Side-chain swaps in an antibody Fv against a WGR domain-containing protein

The site on the WGR domain-containing protein of Altericroceibacterium spongiae posed a mixed chemical problem. A hydrophobic loop projected beside strands rich in charged and polar side chains, so a binder had to bury the loop without leaving the neighboring charges short of partners. All structures were predicted, and every effect on binding was a computational judgment of the interface rather than a measurement.

Target sequence: MEELQIYWRAEDPARNIARAYHLSVSHDLFGWICVETRWGRIGCTGQSQRRAFPEEQEARRYIRSIMRKRATAPARIGTAYRIVEGSENQINI

Starting Fv: VH: QVQLVQSGGEVKKPGASVKVSCKASGYTFTNDLISWVRQAPGQGLEWMGWILQGYSETKYAQKVQGRVSMTIDTHTSTANMELRSLRSDDTAVYYCAKSNYYDMFSGKKENRDVWGQGTTVTVSS VL: DVVMTQSPLSLPVTLGQPASISCRSSQSFKDKYASGQLSWFQQRPGQSPRRLIYKLSKRASGVPDRFSGSGSGTDFTLKISRVEAEDVGVYYCMQLAYGRSTFGGGTKVEIK

In silico complex, binder last:
């Protein structure tokens, strides 16, 4: 599984929405696939979480759920996330 | 500069327990995966497991499952590995190590693997 | 469980000459998933291990370009194009499979 980075933003000043979301995929020293996420208000530290998976199928399933939540943002928060760096095409899920 | 400094060597009797500490210097553990590897005298490397901060998730090698506990104290940036019910074949040098990860706050990827200096544990009667 | 078998166990080498170390996995893995998880480690005498190669063929930071990794399926190779005195030590392959990281038994590289 390739290492990758994707950055999203969801912005709507009229509704005071200024959200950032970051996804990072890397490998540990011993081959474990690490998926790290970071989210919060633009300009703030926010929250982060890291998961480790022994196999690509598990990591891809987790990443797909992250991607789906970004894609469904208009229905959930009324504002779309857009990719500002990276590409969804790098994740063959 | 990031370093992992391990506790000093120990001599233990069979049936005892040992705790090996691994302290970060120049770095504070945040969402880190800390791995443990041991090496018996004249033998190869053996993966023991890891602990992932955050969820307090652990994964242990089958050979030591049930006898090992791994923890991270984020306040002191110290990882600990405790091995219980020691046997003579637990005599080894124990290493901690951390992998590369992306630093989301600085935008820099940490590209340097870090290994502790090793801790010799001798189990003898 | 997966067994990683290295050969040779001991490899006497001549300075400036190439060297090749083999690693074989007891189980075949799909190349795009398992082969990409193969790593090589070096342990110089009296030192902690260090990663040389990860993701089958990528050099870790600070590793000279005389080191290269290759292979697929169950057969993997570490090559040193021109052996230097500092290359003395034990080399281990390692693969993650079945939720466990497994090292090979090691290959000791010595100068003739």

Binder residues are marked HC (heavy chain) or LC (light chain) and numbered sequentially along each chain. Initially, target Leu29 and Phe30 sat between the two chains, among framework residues including HC Trp47, HC Trp115 and LC Phe41, while the HC loops covered the target strands. Each design was made from, and compared with, the best so far, called the baseline.

(1) Binding-wise, the HC Tyr101 to Gln variant was predicted to be improved. In CDR-H3, the tyrosine had only grazed target Ser26, whereas glutamine lay against target Arg50 and hydrogen-bonded to it. HC Met104 also gained a backbone hydrogen bond to target Arg38. The flexible amide probably offered arginine a better-placed acceptor. This design became the baseline.

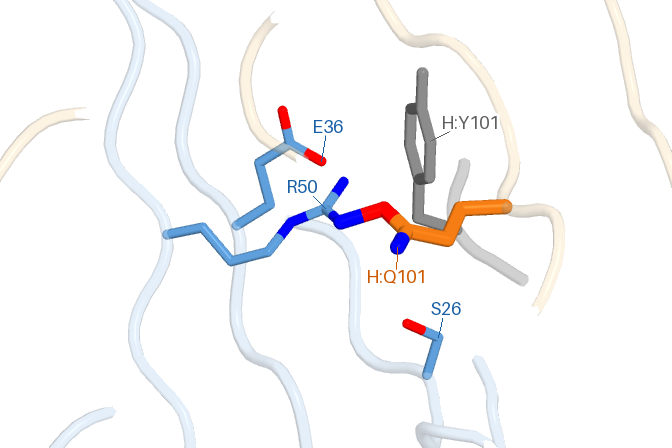
HC Tyr101 to Gln near target Ser26, Glu36 and Arg50, with the old side chain gray, the new one orange and target residues blue. The close-ups each come from a single predicted structure, whose polar contacts are dashed; the text follows the consensus of the predictions, so the two can differ.

(2) Modeling suggested that, upon swapping HC Ser35 to Tyr, HC Leu52 to Met, HC Tyr55 to Phe and LC Leu96 to Phe, the binder lost much of its affinity. The original residues had touched target Phe30, Arg50/Arg51, Gln49 and Gly31/Trp32/Pro54, respectively. No reliable pose emerged, so crowding around the hydrophobic loop was only a conjecture. All four swaps were discarded.

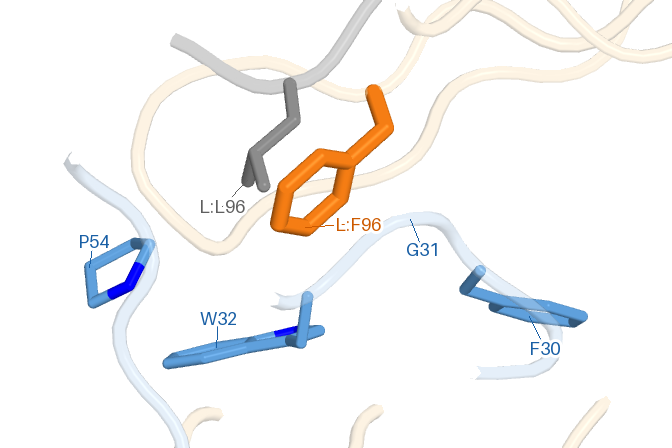
LC Leu96 to Phe near target Phe30, Gly31, Trp32 and Pro54.

(3) Owing to HC Met104 to Phe, HC Phe105 to Trp, LC Tyr33 to Glu and LC Gln37 to Arg, the modeled complex weakened. HC Phe104 lacked methionine's backbone hydrogen bond to target Arg38, and HC Trp105 traded target Arg38 and Ser48 for Cys44. LC Arg37 bonded to the target Pro54 backbone, while LC Glu33 paired with target Arg60 but approached target Glu56. Charge repulsion and lost CDR-H3 contacts may have outweighed the gains. The baseline stood.

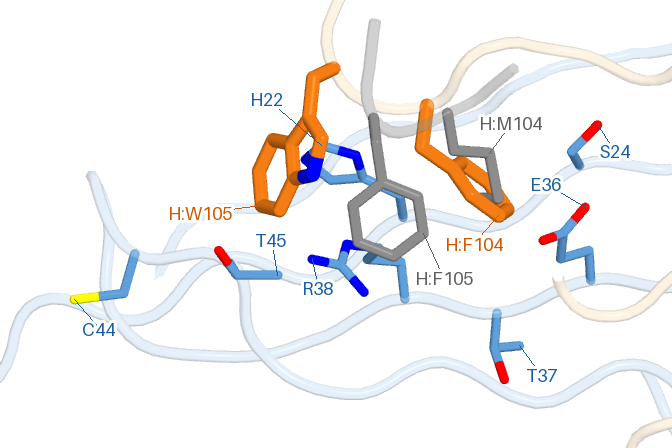
HC Met104 to Phe and HC Phe105 to Trp near target His22, Arg38, Cys44 and Thr45.

(4) The LC Gly99 to Trp variant was impaired in predicted binding. This CDR-L3 glycine had skimmed target Trp32 and Pro54, and the indole rested on that proline. The contacts did not explain the loss, although glycine's backbone freedom may have mattered. Glycine was kept.

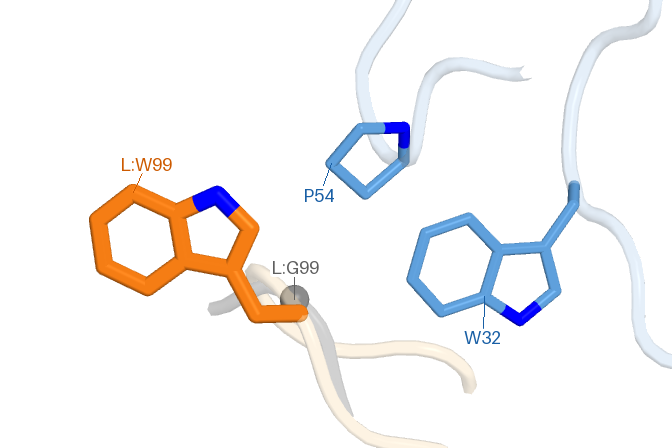
LC Gly99 to Trp near target Trp32 and Pro54.

(5) Modeling suggested that, with HC Leu52 to Ile and HC Gly107 to Lys, the binder gained affinity. Isoleucine preserved the CDR-H2 contacts with target Arg50 and Arg51. In CDR-H3, where glycine had lacked a steady partner, lysine lay along target Tyr7 and formed a salt bridge with target Glu85. That pairing plausibly outweighed hydrogen bonds lost to target Glu36 and Arg38, though neither swap was tested alone. Both were carried forward.

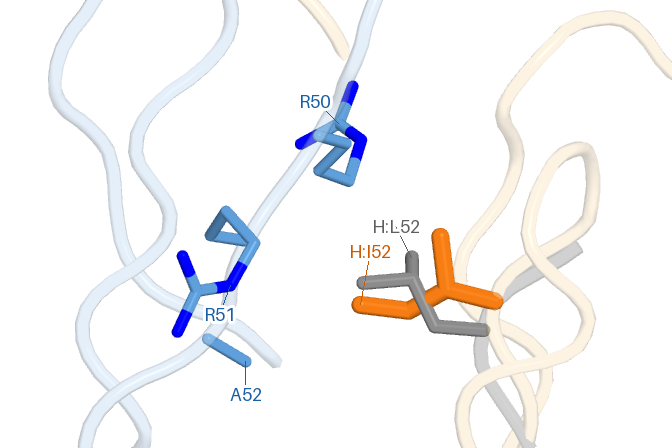
HC Leu52 to Ile near target Arg50, Arg51 and Ala52.

(6) Owing to HC Leu33 to Ser and HC Tyr102 to Leu, the predicted complex weakened greatly. The CDR-H1 leucine had touched target Asp28, and the CDR-H3 tyrosine had met target Gln5 and hydrogen-bonded to target Tyr7. The variant could not be placed with confidence, leaving the cause unresolved. Neither swap was kept.

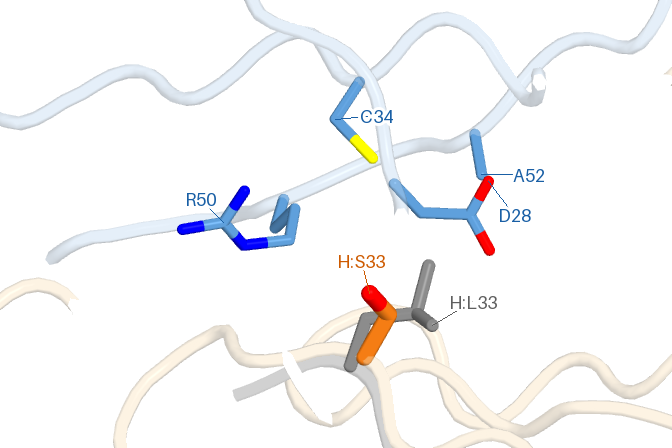
HC Leu33 to Ser, overlaid on the earlier pose, near target Asp28, Cys34, Arg50 and Ala52.

(7) Binding-wise, the HC Ser35 to Gln variant was computed to be improved. Serine in CDR-H1 had contacted target Phe30. Glutamine kept that contact, reached target Leu29 and hydrogen-bonded to target Asp28, although HC Leu33 drew away from that aspartate and LC Ser101 lost its bond to the target Phe30 backbone. The longer side chain probably supplied a polar partner at the edge of the buried loop. This design became the baseline.

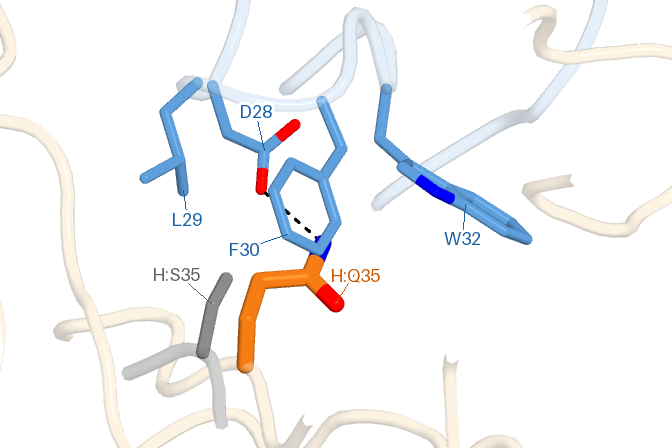
HC Ser35 to Gln near target Asp28, Leu29, Phe30 and Trp32.

(8) Modeling suggested that, upon swapping HC Gly54 to Ser, the binder retained about the same affinity. Glycine had made no lasting contact, whereas serine hydrogen-bonded from CDR-H2 to the target Arg50 backbone. The bond may only have repaid the cost of displacing water. The baseline was unchanged.

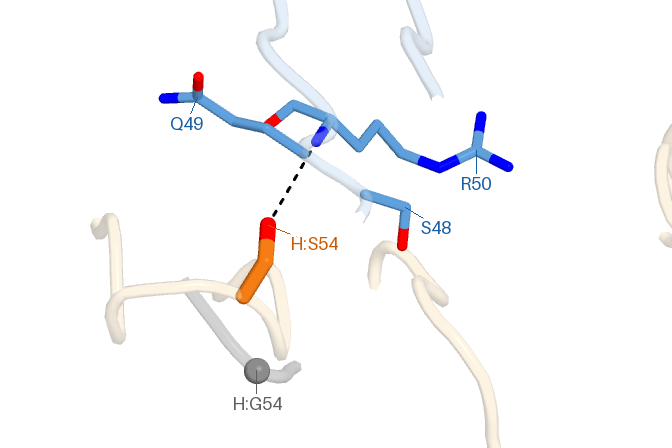
HC Gly54 to Ser near target Ser48, Gln49 and Arg50.

(9) Owing to HC Ile52 to Phe, the modeled complex weakened sharply. Both side chains touched target Arg50, Arg51 and Ala52, but the surroundings shifted. Despite some new packing elsewhere, HC Asn31 lost its hydrogen bond to target Ser48, and HC Trp47 and HC Trp50 parted from target Trp32 and Ala52, respectively. The ring was probably too bulky, and isoleucine stayed.

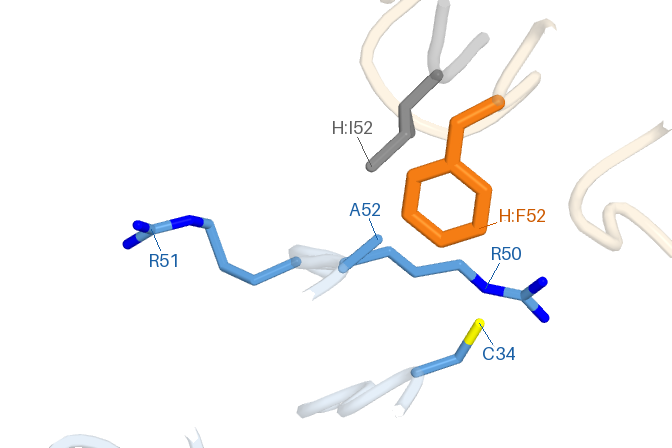
HC Ile52 to Phe near target Cys34, Arg50, Arg51 and Ala52.

(10) The variant with HC Thr30 to Ser and LC Lys55 to Arg was essentially unchanged in predicted binding. HC position 30 had no steady partner in either form. In CDR-L2, arginine remained against target His27 but replaced lysine's hydrogen bond there with a salt bridge to target Glu2, apparently an even trade. Neither swap was adopted.

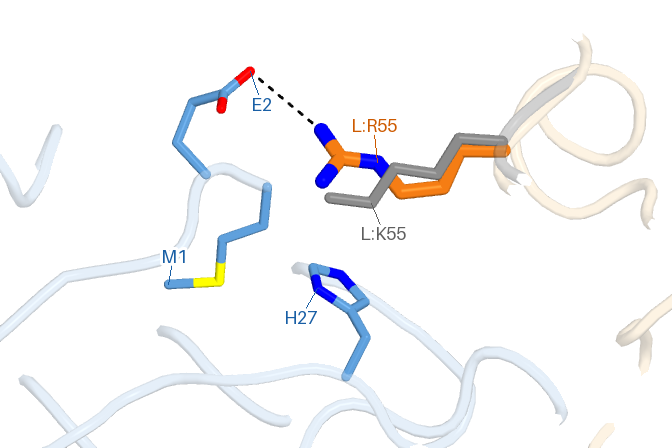
LC Lys55 to Arg near target Met1, Glu2 and His27.

(11) Modeling suggested that, with HC Met104 to His, the binder roughly held its affinity. Histidine still met target Arg38 but exchanged contact with target His22 for a hydrogen bond to target Tyr7. Gain and loss seemed to cancel, and methionine remained.

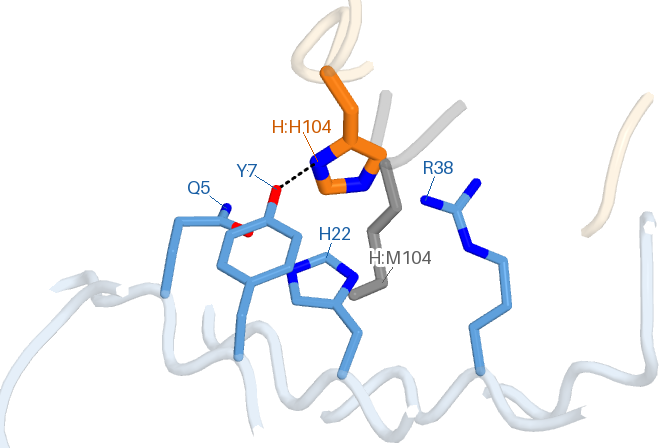
HC Met104 to His, with the old binder overlaid on the new pose, near target Gln5, Tyr7, His22 and Arg38.

(12) Owing to HC Leu33 to Phe, the computed complex became far weaker. Leucine had lightly brushed target Asp28, Cys34, Arg50 and Ala52, whereas the ring pressed against target Asp28, Trp32, Cys34 and Ala52. The closer contact may have meant crowding, or unfavorable burial of the aspartate. Leucine was kept.

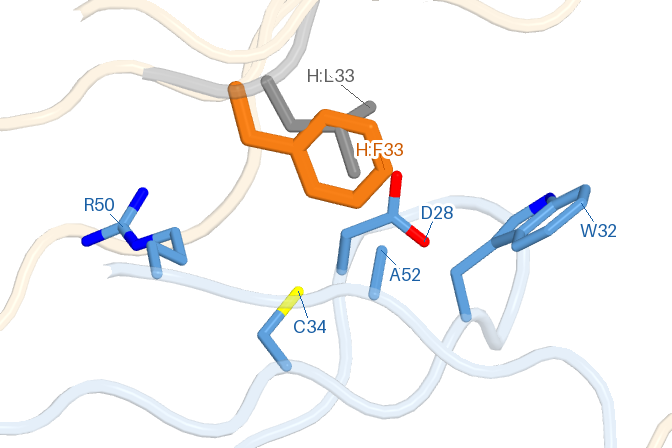
HC Leu33 to Phe near target Asp28, Trp32, Cys34, Arg50 and Ala52.

(13) Binding-wise, the HC Tyr102 to Asp variant was predicted to be about unchanged. Aspartate gave up target Gln5 and Tyr7 and scarcely reached target Arg50. New contacts may have compensated, including an HC Met104 backbone bond to target Gln5 and HC Phe105 against target His22. This tolerance cast suspicion on HC Ser33 in design 6, without isolating it. The baseline stood.

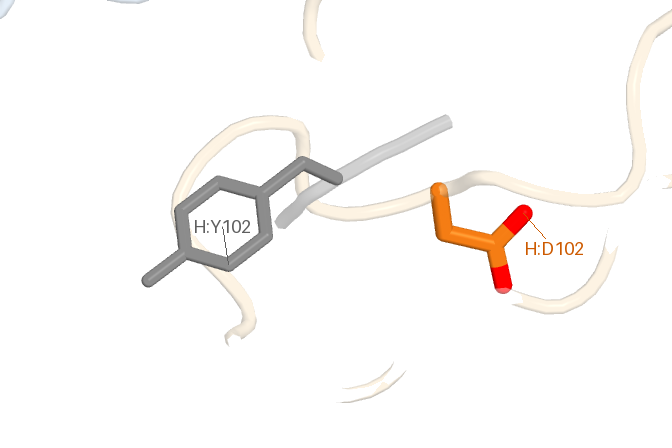
HC Tyr102 to Asp, with the old binder overlaid on the new pose and no target residue near enough to draw.

(14) Modeling suggested that, upon swapping HC Gly54 to Ser, HC Met104 to Tyr, LC Tyr98 to Gln and LC Arg100 to Glu, the binder gained affinity. HC Ser54 again bonded to the target Arg50 backbone and also met target Gln49. HC Tyr104 kept target His22 and Arg38 and added Tyr7. LC Gln98 lost a faint contact with target Glu55, while LC Glu100, like arginine, only grazed target Trp32. Since serine alone had been neutral, the broader tyrosine packing was a plausible but unproven contributor. All four were carried forward.

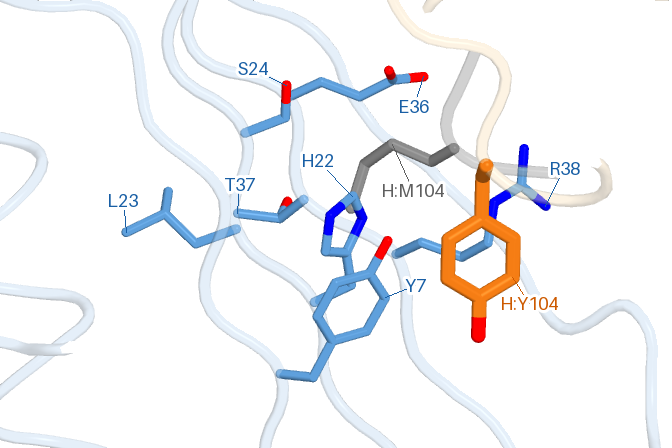
HC Met104 to Tyr near target Tyr7, His22, Ser24, Glu36 and Arg38.

(15) With HC Lys59 to Met, the modeled complex stayed about as strong as before. Both CDR-H2 side chains leaned on target Trp32, suggesting that the aliphatic stretch mattered more than the charge. Added contacts elsewhere, with target Arg50 and Glu56, brought no evident benefit. Lysine remained.

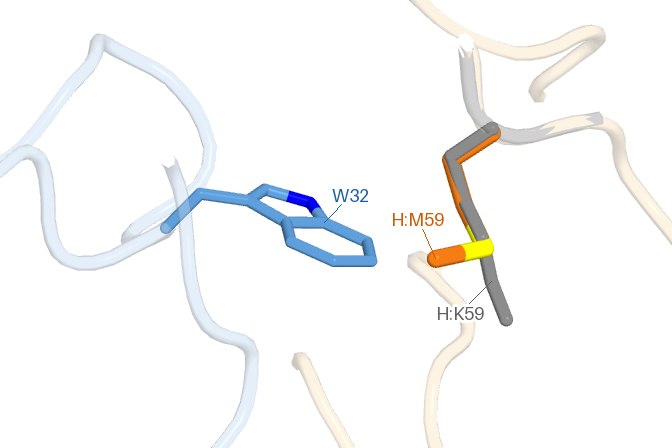
HC Lys59 to Met near target Trp32.

(16) The HC Tyr55 to Phe variant was little changed in predicted binding. Either CDR-H2 ring lay against target Gln49, so the hydroxyl appeared dispensable. HC Gln101 regained its hydrogen bond to target Arg50 without a clear advantage, and the baseline stood.

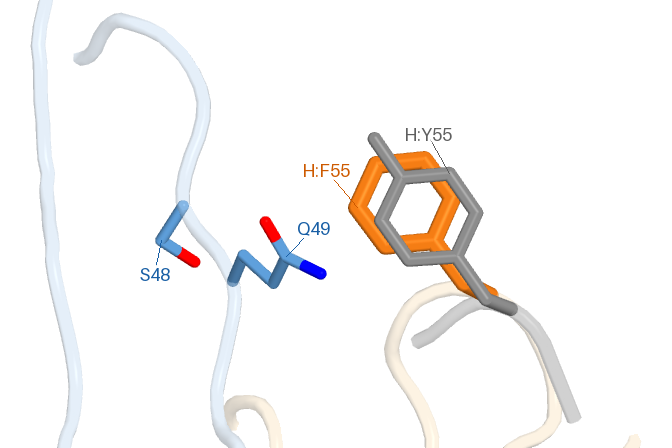
HC Tyr55 to Phe near target Ser48 and Gln49.

Design 14 was the best overall, with a confidently modeled interface and far better predicted binding than the start. It carried HC Gln35, Ile52, Ser54, Gln101, Tyr104 and Lys107, together with LC Gln98 and Glu100.

Final Fv: VH: QVQLVQSGGEVKKPGASVKVSCKASGYTFTNDLIQWVRQAPGQGLEWMGWIIQSYSETKYAQKVQGRVSMTIDTHTSTANMELRSLRSDDTAVYYCAKSNQYDYFSKKKENRDVWGQGTTVTVSS VL: DVVMTQSPLSLPVTLGQPASISCRSSQSFKDKYASGQLSWFQQRPGQSPRRLIYKLSKRASGVPDRFSGSGSGTDFTLKISRVEAEDVGVYYCMQLAQGESTFGGGTKVEIK

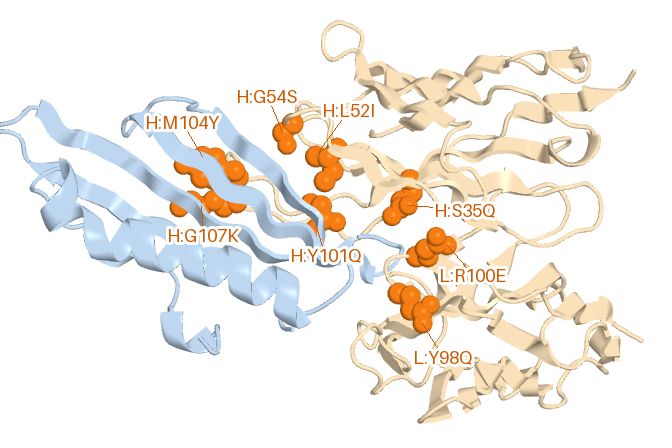
The whole final complex, with the target pale blue, the binder pale orange and side chains differing from the start as orange spheres.

The predictions favored a hydrophobic cradle for target Leu29, Phe30 and Trp32, built from HC Val37, Trp47, Trp50 and Trp115 and LC Phe41, Met94, Leu96 and Phe103, with an amide at HC 35 to meet target Asp28. Around target Arg50, they favored a medium aliphatic residue at HC 52 among polar partners at HC 31, 54 and 101, although the last contact did not persist in every model. Tyrosine at HC 104 and lysine at HC 107, facing target Tyr7 and Glu85, were favored within combined swaps. HC 55, 59 and 102 tolerated the single swaps tried. The predictions disfavored phenylalanine at HC 33 or 52 and tryptophan at LC 99, and, less certainly, serine at HC 33 or an acid beside target Glu56.